Scientist: The target is a carboxypeptidase regulatory-like domain-containing protein from Pirellulaceae: MYRNQLRSRSAPTLTFSLAALAIACLTGCGGEASRNPGVEVYPTKVKVTYKGGPIEGALVSLNSTEAQRSASGVTDAEGFAVLTTFDYGDGAIPGAHEVKISKDVMETVREANPDDPMSAAVVRPKHLLPQRYGAFKTSGLTASVTPGENQLDFELKD

The starting minibinder is: QEEIDYSLYLESYKDYFKYQFSQEPDDEKEALKEFIKEFKKFKKSGGSSKKDFKKFLKEMAESFKYKYPPEFSNYFKQVLSQLDQ

Predicted structure:
């Protein structure tokens, strides 16, 4: 059982010891804070295509059904999203995942009238991908993440 | 119309984020509670410009980044990216 509270102010003299410094190494690669609490994750890259081409700016989310932990990323100009769970680009927890993919832009469907204090704008999302893909329960998309490098491909259909 | 008061858009954006959060399988209730609390503080602060709203979204994205599953922060970032256009 380790107690950090006594070392938070005067961790002095710990240029040894690999017992103390090894504990620091075990809690974070490079000594600064990894946000990973010790859970295995594996690099995971997702390619998304729609209507025969890559789709940029799509939000891709994987949710581990056993761990209840999500990984997500946004697709680049070539349609690739690098997933993050804890530390940027670290990937996803191994096992089965449900998947959702969305790309929404906010559109004004009724302008505010600044001369009328009762007039408010109405803004709602315009779904640039079929809306069913934007929720885990309706997307029909799944993935399996395994140890090692993972590349997942999703071709979205109308 | 770059002088449109963004306070007139805020309820629609609040409804958008509430809907998106409700689609998440995990932590949606806690994330929503915190978002609504911070949104009320933002409205009460009197921020009304596009710049004020962008700052709010940046703060929300950073605050949520490691508290909740990453998609919550990404919803804020997605809207922010659109507003930066």
């Amino acid at each position: 059982m380790y107690r950090n509270q006594l070392r938070s102010r005067s961790a002095p003299t710990l240029t040894f010891s690999l017992a103390a410094l090894a504990i620091a190494c075990l809690t974070g690669c490079g000594g600064e804070a990894s946000r990973n609490p010790g859970v295995e994750v594996y690099p995971t890259k997702v390619k998304v295509t729609y209507k025969g081409g890559p789709i940029e700016g799509a939000l891709v989310s994987l949710n581990s059904t056993e761990a209840q932990r999500s990984a997500s990323g946004v697709t680049d100009a070539e349609g690739f999203a690098v997933l993050t769970t804890f530390d940027y680009g670290d990937g996803a927890i191994p096992g089965a995942h449900e998947v959702k993919i969305s790309k929404d832009v906010m559109e004004t469907v009724r302008e505010a009238n600044p001369d009328d204090p009762m007039s408010a704008a109405v803004v709602r999302p315009k779904h640039l991908l079929p809306q069913r893909y934007g929720a885990f329960k309706t997307s029909g998309l799944t993935a399996s993440v395994t140890p090692g490098e993972n590349q997942l491909d999703f071709e979205l259909k109308d | 119309q770059e002088e449109i008061d963004y306070s007139l858009y805020l309820e629609s954006y609040k409804d958008y984020f509430k809907y998106q959060f409700s689609q998440e399988p995990d932590d949606e209730k806690e994330a929503l509670k915190e978002f609504i609390k911070e949104f009320k503080k933002f409205k009460k602060s009197g921020g009304s410009s596009k710049k004020d709203f962008k700052k709010f979204l940046k703060e929300m994205a950073e605050s949520f980044k490691y508290k909740y599953p990453p998609e919550f922060s990404n919803y804020f970032k997605q809207v922010l990216s659109q507003l930066d256009q």

Colleague: All structures and binding outcomes here are computed predictions, with nothing measured at the bench.

Scientist: In the first round, does Leu8Asn give the target a stronger partner than the starting binder?

Colleague: No, a roughly equivalent one is predicted, so the start remains the running best. Leu8, in binder helix 1, rests against target Ala112 and shares a backbone hydrogen bond with target Ala121. Asparagine could keep a backbone bond, but the variant's placement is too uncertain to tell.

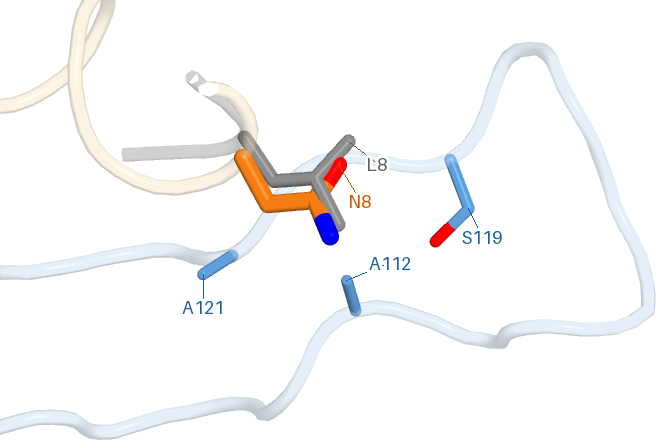
Leu8Asn is shown with the old side chain gray, the new one orange, and target Ala112, Ser119 and Ala121 blue. Only one of the repeated predictions is pictured each time, with dashes for its possible hydrogen bonds; the text follows the consensus of the predictions, so the two can differ.

Scientist: Is Glu24Leu/Pro70Ala a gain or a loss for binding?

Colleague: A predicted loss. The binder's loop residue Glu24 forms a salt bridge with target Lys100, and Pro70 in helix 4 touches target Ser70. Leucine removes the charge and alanine the rigid ring. Either could matter, and no reliable bound arrangement emerges.

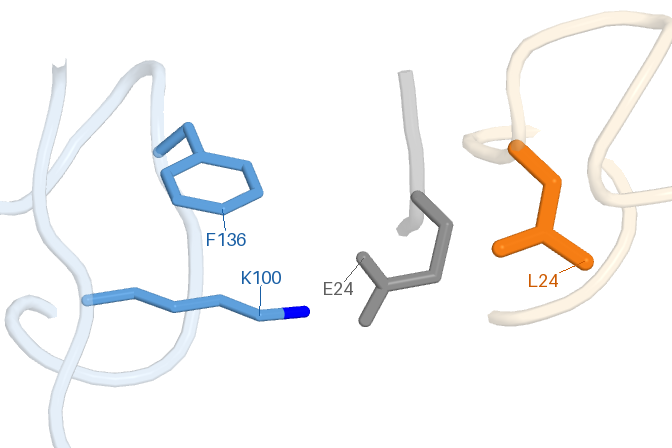
Glu24Leu is overlaid on the earlier design's pose, with target Lys100 and Phe136.

Scientist: Tell me plainly whether Tyr13Ile/Tyr66Asp helps or harms binding.

Colleague: It harms predicted binding. Binder Tyr13, in helix 1, lies against target Met106, while Tyr66 in helix 3 leans on target Arg35 and hydrogen bonds to it. Shorter side chains may not reach those partners, but the new contacts are uncertain and neither mutation is isolated.

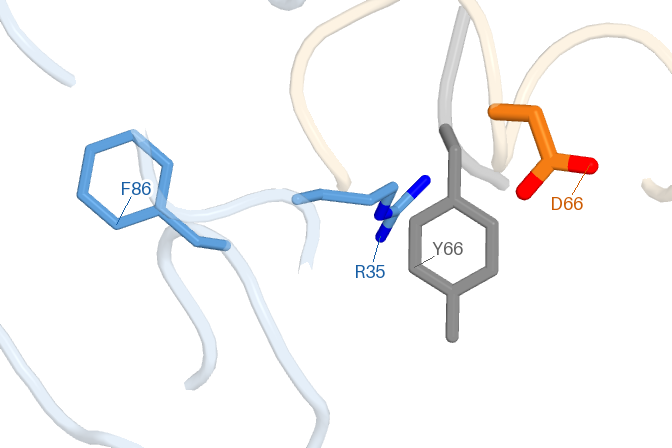
Tyr66Asp is shown with target Arg35 and Phe86.

Scientist: How would you classify the effect of Tyr75Pro on affinity: enhancing, neutral or detrimental?

Colleague: Detrimental, as modelled. Tyr75, in binder helix 4, covers target Leu59 and hydrogen bonds to target Lys100. The variant cannot be placed with confidence. Proline lacks the aromatic ring and hydroxyl, and probably disturbs the helix too.

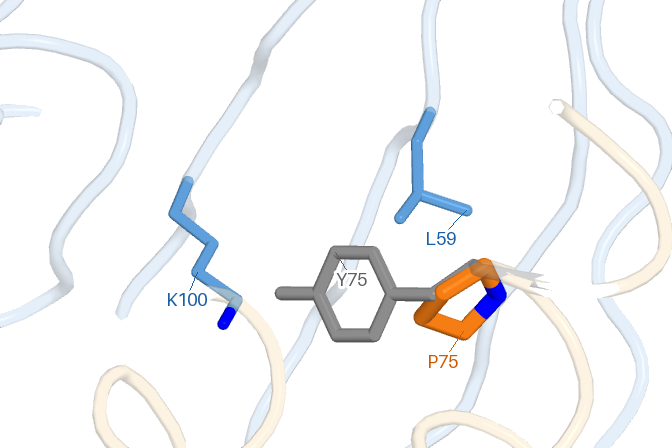
Tyr75Pro is shown with target Leu59 and Lys100.

Scientist: Does Asp26Tyr/Lys77Leu make a stronger partner than the running best?

Colleague: Yes, a far stronger one in the prediction, and both mutations carry forward. Asp26, in a binder loop, only grazes target Gln68. The binder now shifts, and Tyr26 hydrogen bonds to target Asn63 and lies against target Gln68 and Arg69. A broad ring with a polar tip plausibly suits those polar side chains. Binder position 77, in helix 4, has no lasting target contact before or after, but leucine might support the fold, so the credit belongs to the pair.

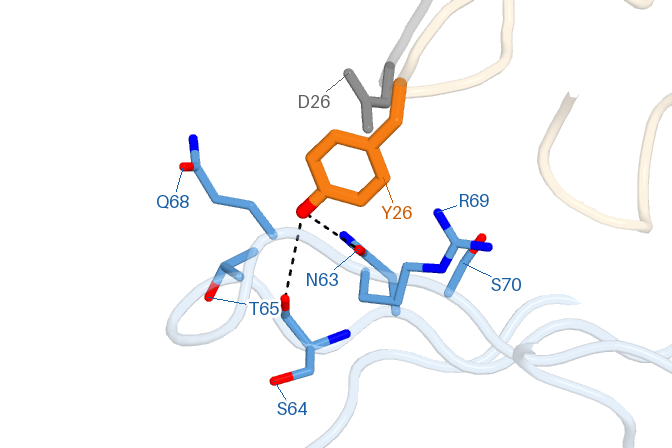
Asp26Tyr is shown with target Asn63, Ser64, Thr65, Gln68, Arg69 and Ser70.

Scientist: In your view, is Tyr26Met/Glu62Tyr a gain or a loss?

Colleague: A large predicted loss, with no dependable docking. Methionine lacks the hydroxyl and ring that Tyr26 offers to target Asn63, Gln68 and Arg69. That is a plausible cause, although replacing binder Glu62 in helix 3, which has no steady target partner, could contribute.

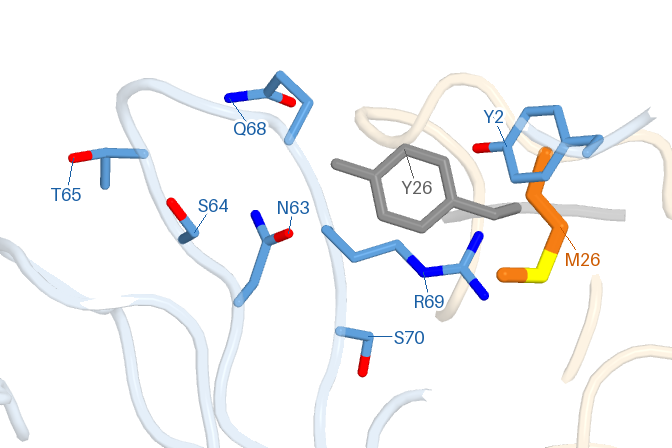
Tyr26Met is shown with target Tyr2, Asn63, Ser64, Thr65, Gln68, Arg69 and Ser70.

Scientist: Does Pro69Gly help or harm?

Colleague: It helps computed binding and joins the running best. This binder loop residue only brushes the target, at Ser70 as proline and at Arg35 as glycine. The binder resettles, however: its Tyr16 gains a hydrogen bond to target Asp104, its Gln78 packs against that same aspartate, and its Asn74 gives up a hydrogen bond to target Ser72. A more flexible loop may let the helices seat better.

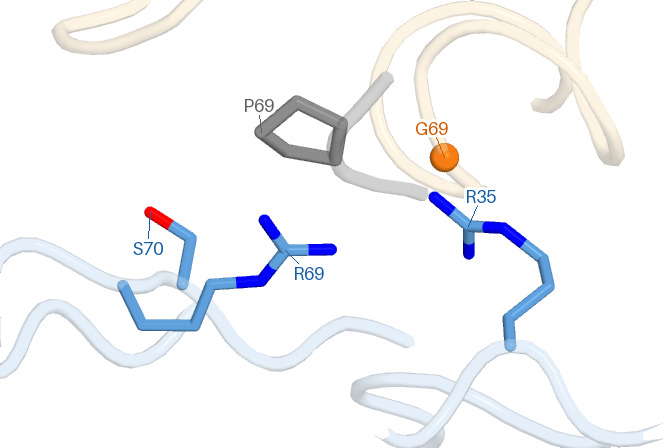
Pro69Gly is shown with target Arg35, Arg69 and Ser70.

Scientist: Classify Pro25Gly for affinity: enhancing, neutral or detrimental?

Colleague: Strongly detrimental, by prediction. Pro25, in a binder loop, sits against target Phe136, and the glycine variant has no trustworthy placement. This proline offers a nonpolar ring to an aromatic partner and may also hold neighbouring Tyr26 in position. Glycine is poorly suited to either job.

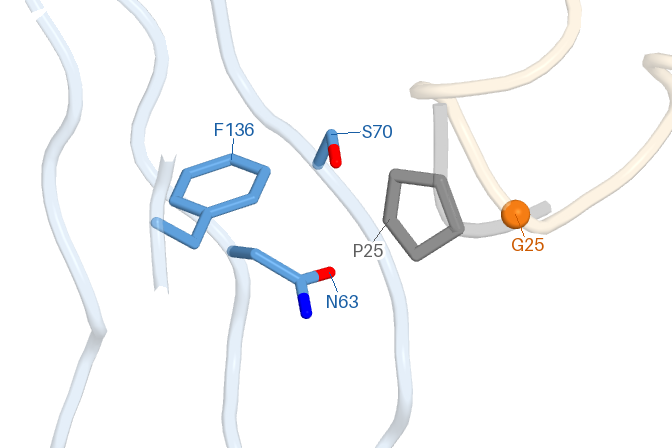
Pro25Gly is shown with target Asn63, Ser70 and Phe136.

Scientist: Does Tyr16His/Glu24Ala give the target a stronger partner?

Colleague: No, a far weaker one is expected. Tyr16, in binder helix 1, hydrogen bonds to target Asp104 and contacts target Met106 and Pro125, whereas histidine keeps only Met106. Ala24 loses the salt bridge to target Lys100 and hardly reaches it. The binder moves, and its Tyr26 lets go of target Asn63 and Gln68. New contacts from binder Gln23, Tyr66 and Glu71 to target Lys100, Arg35 and Ser61, respectively, apparently fail to compensate. The two mutations' shares cannot be separated.

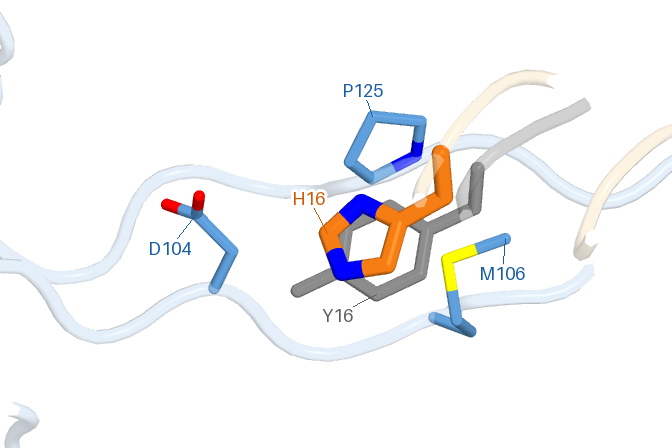
Tyr16His is shown with target Asp104, Met106 and Pro125.

Scientist: Is this round's Asn74Asp a gain or a loss?

Colleague: A large loss, as computed. Asn74, in binder helix 4, touches target Val74. Aspartate keeps that contact, adds target Leu59 and hydrogen bonds to target Ser72. But the binder shifts, its Tyr16 and Gln78 lose their hydrogen bonds to target Asp104, and its Pro25 leaves target Phe136. The local gains seem to cost more valuable contacts, and a charge near nonpolar side chains may also be unfavorable.

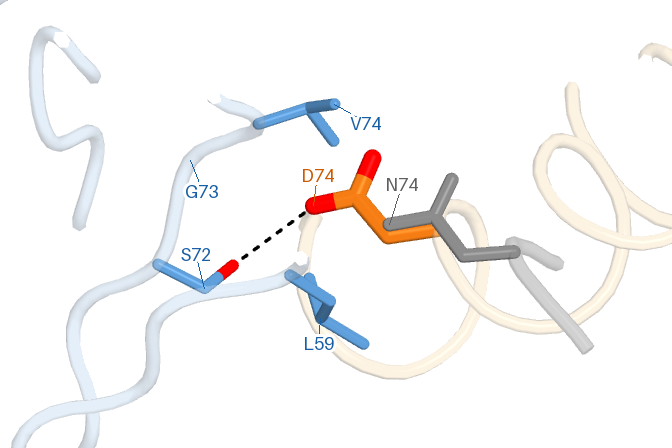
Asn74Asp is shown with target Leu59, Ser72, Gly73 and Val74.

Scientist: Tell me plainly whether Lys65Trp helps or harms.

Colleague: It harms predicted binding greatly. Lys65, in binder helix 3, just skims target Arg35. Tryptophan presses against target Arg35, Thr84 and Phe86, while the binder moves and its Asn74 parts from target Val74. The bulky ring may force a poorer fit, though the contacts don't fully explain so large a drop.

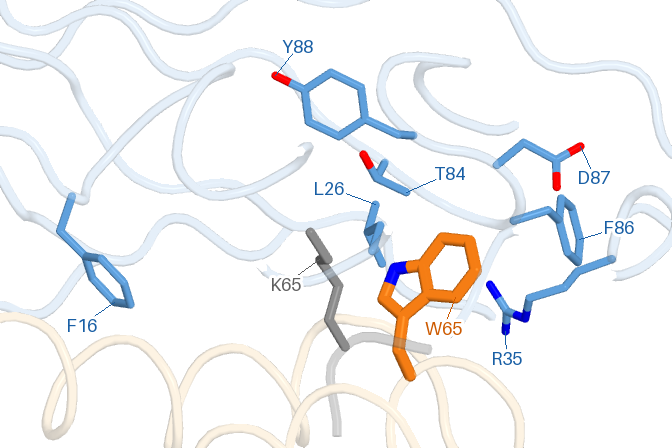
Lys65Trp is shown with target Phe16, Leu26, Arg35, Thr84, Phe86, Asp87 and Tyr88.

Scientist: Is Gln85Asn enhancing, neutral or detrimental for affinity?

Colleague: Neutral in the prediction, so Gln85 stays. Neither amide makes a persistent target contact from the binder's C-terminus, which fits the lack of effect.

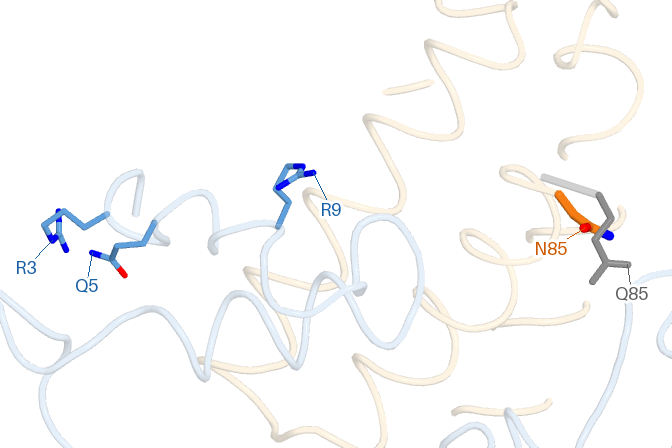
Gln85Asn is shown with target Arg3, Gln5 and Arg9.

Scientist: Does Ser12Lys make a stronger partner than the running best?

Colleague: No, a weaker one, as modelled. Ser12, in binder helix 1, hydrogen bonds to the backbone of target Ala121 and Val123 and nestles against Val123. Lysine keeps only the packing. The binder shifts, breaking the hydrogen bonds from its Leu8 to target Ala121 and from its Tyr16 and Gln78 to target Asp104. Binder Asn74 and Gln78 gain bonds to target Ser72 and Gly57, respectively. Lysine is probably too long for such a close approach to the target's backbone.

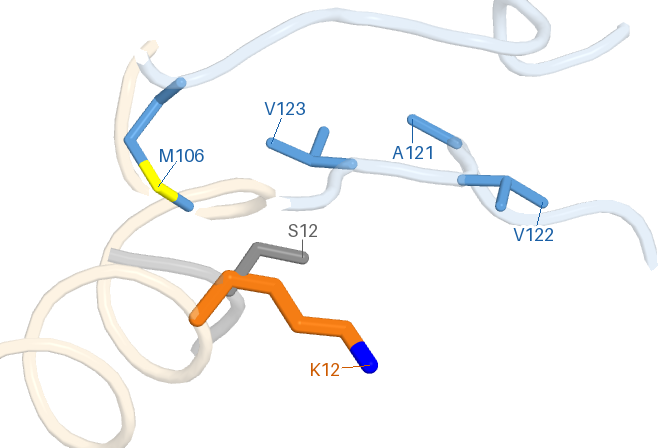
Ser12Lys is shown with target Met106, Ala121, Val122 and Val123.

Scientist: Would you call Lys18Leu a gain or a loss?

Colleague: A predicted gain, and it is carried forward. Neither side chain at this helix 1 position steadily touches the target. Elsewhere, binder Tyr9 trades packing against target Val123 for target Ala112, which hardly explains the result. Leucine may stabilize the binder's helix, but that is conjecture.

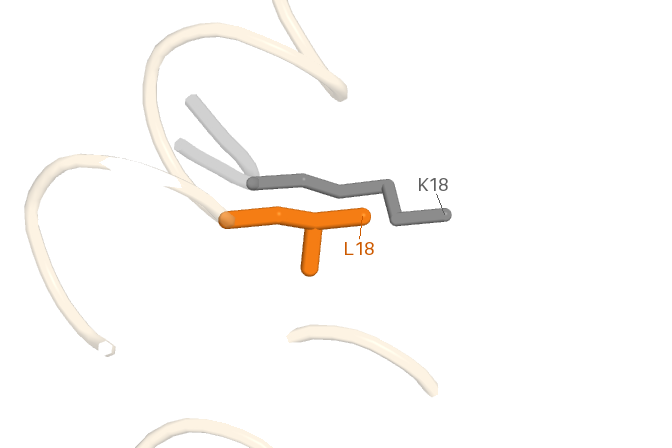
Lys18Leu is shown with no target residue close enough to draw.

Scientist: Does Tyr26Gln/Gln82Trp help or harm?

Colleague: It severely harms predicted binding and leaves the binder's placement unresolved. Tyr26 engages target Asn63, Gln68 and Arg69, and glutamine cannot supply its ring. Gln82, in binder helix 4, hydrogen bonds to the backbone of target Asp104 and Met106 and touches target Val105. Its amide can both donate and accept hydrogen bonds, which tryptophan cannot match. Either mutation, or both, could be responsible.

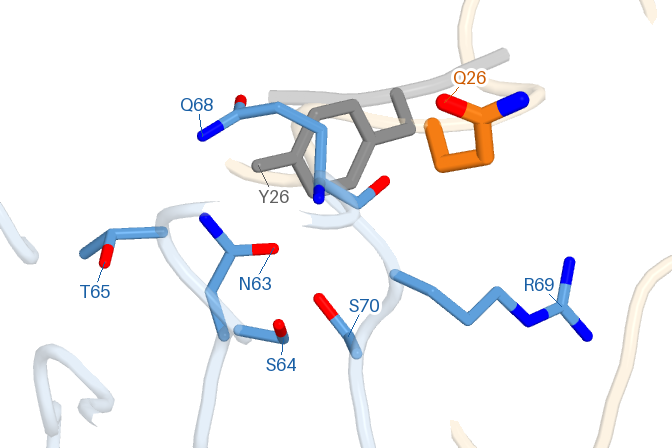
Tyr26Gln is shown with target Asn63, Ser64, Thr65, Gln68, Arg69 and Ser70.

Scientist: Which design is best overall?

Colleague: The one carrying Lys18Leu/Asp26Tyr/Pro69Gly/Lys77Leu. It is predicted to bind far better than the start, with a confidently modelled interface. Its sequence is: QEEIDYSLYLESYKDYFLYQFSQEPYDEKEALKEFIKEFKKFKKSGGSSKKDFKKFLKEMAESFKYKYGPEFSNYFLQVLSQLDQ

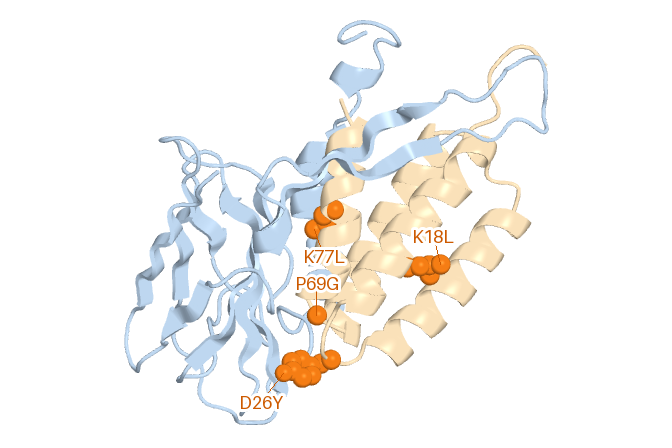
The final complex is shown with the target pale blue, the binder pale orange, and side chains that differ from the start as orange spheres.

Scientist: So what does this target want from a binder?

Colleague: The predictions favor a binder that holds the target strands around Asp104, Met106 and Val123 with helices 1 and 4. That suggests a small hydrogen-bonding serine at binder position 12, tyrosines at 13 and 16, and glutamines at 78 and 82 to meet the target's backbone. The bond from binder Tyr16 to target Asp104 looks especially useful, since it appears with one improvement and disappears in several setbacks. Binder Leu8 and Tyr9 extend the interface to target Ala112 and Ala121.

In the binder's loop, they favor an acid at 24 for target Lys100, proline at 25 for target Phe136, and tyrosine at 26 for target Asn63, Gln68 and Arg69. Neutral Asn74 and aromatic Tyr75 on the binder cover target Leu59. Away from close contact, glycine at 69 and leucine at 18 are preferred. The evidence for positions 13, 16, 24, 26, 77 and 82 comes from paired mutations, and that for 9 and 78 from contacts alone, so those preferences are less certain.

The predictions argue against lysine at 12, glycine at 25, tryptophan at 65, aspartate at 74 and proline at 75. Extra local contacts are no sure benefit when they come with a shift in the rest of the interface.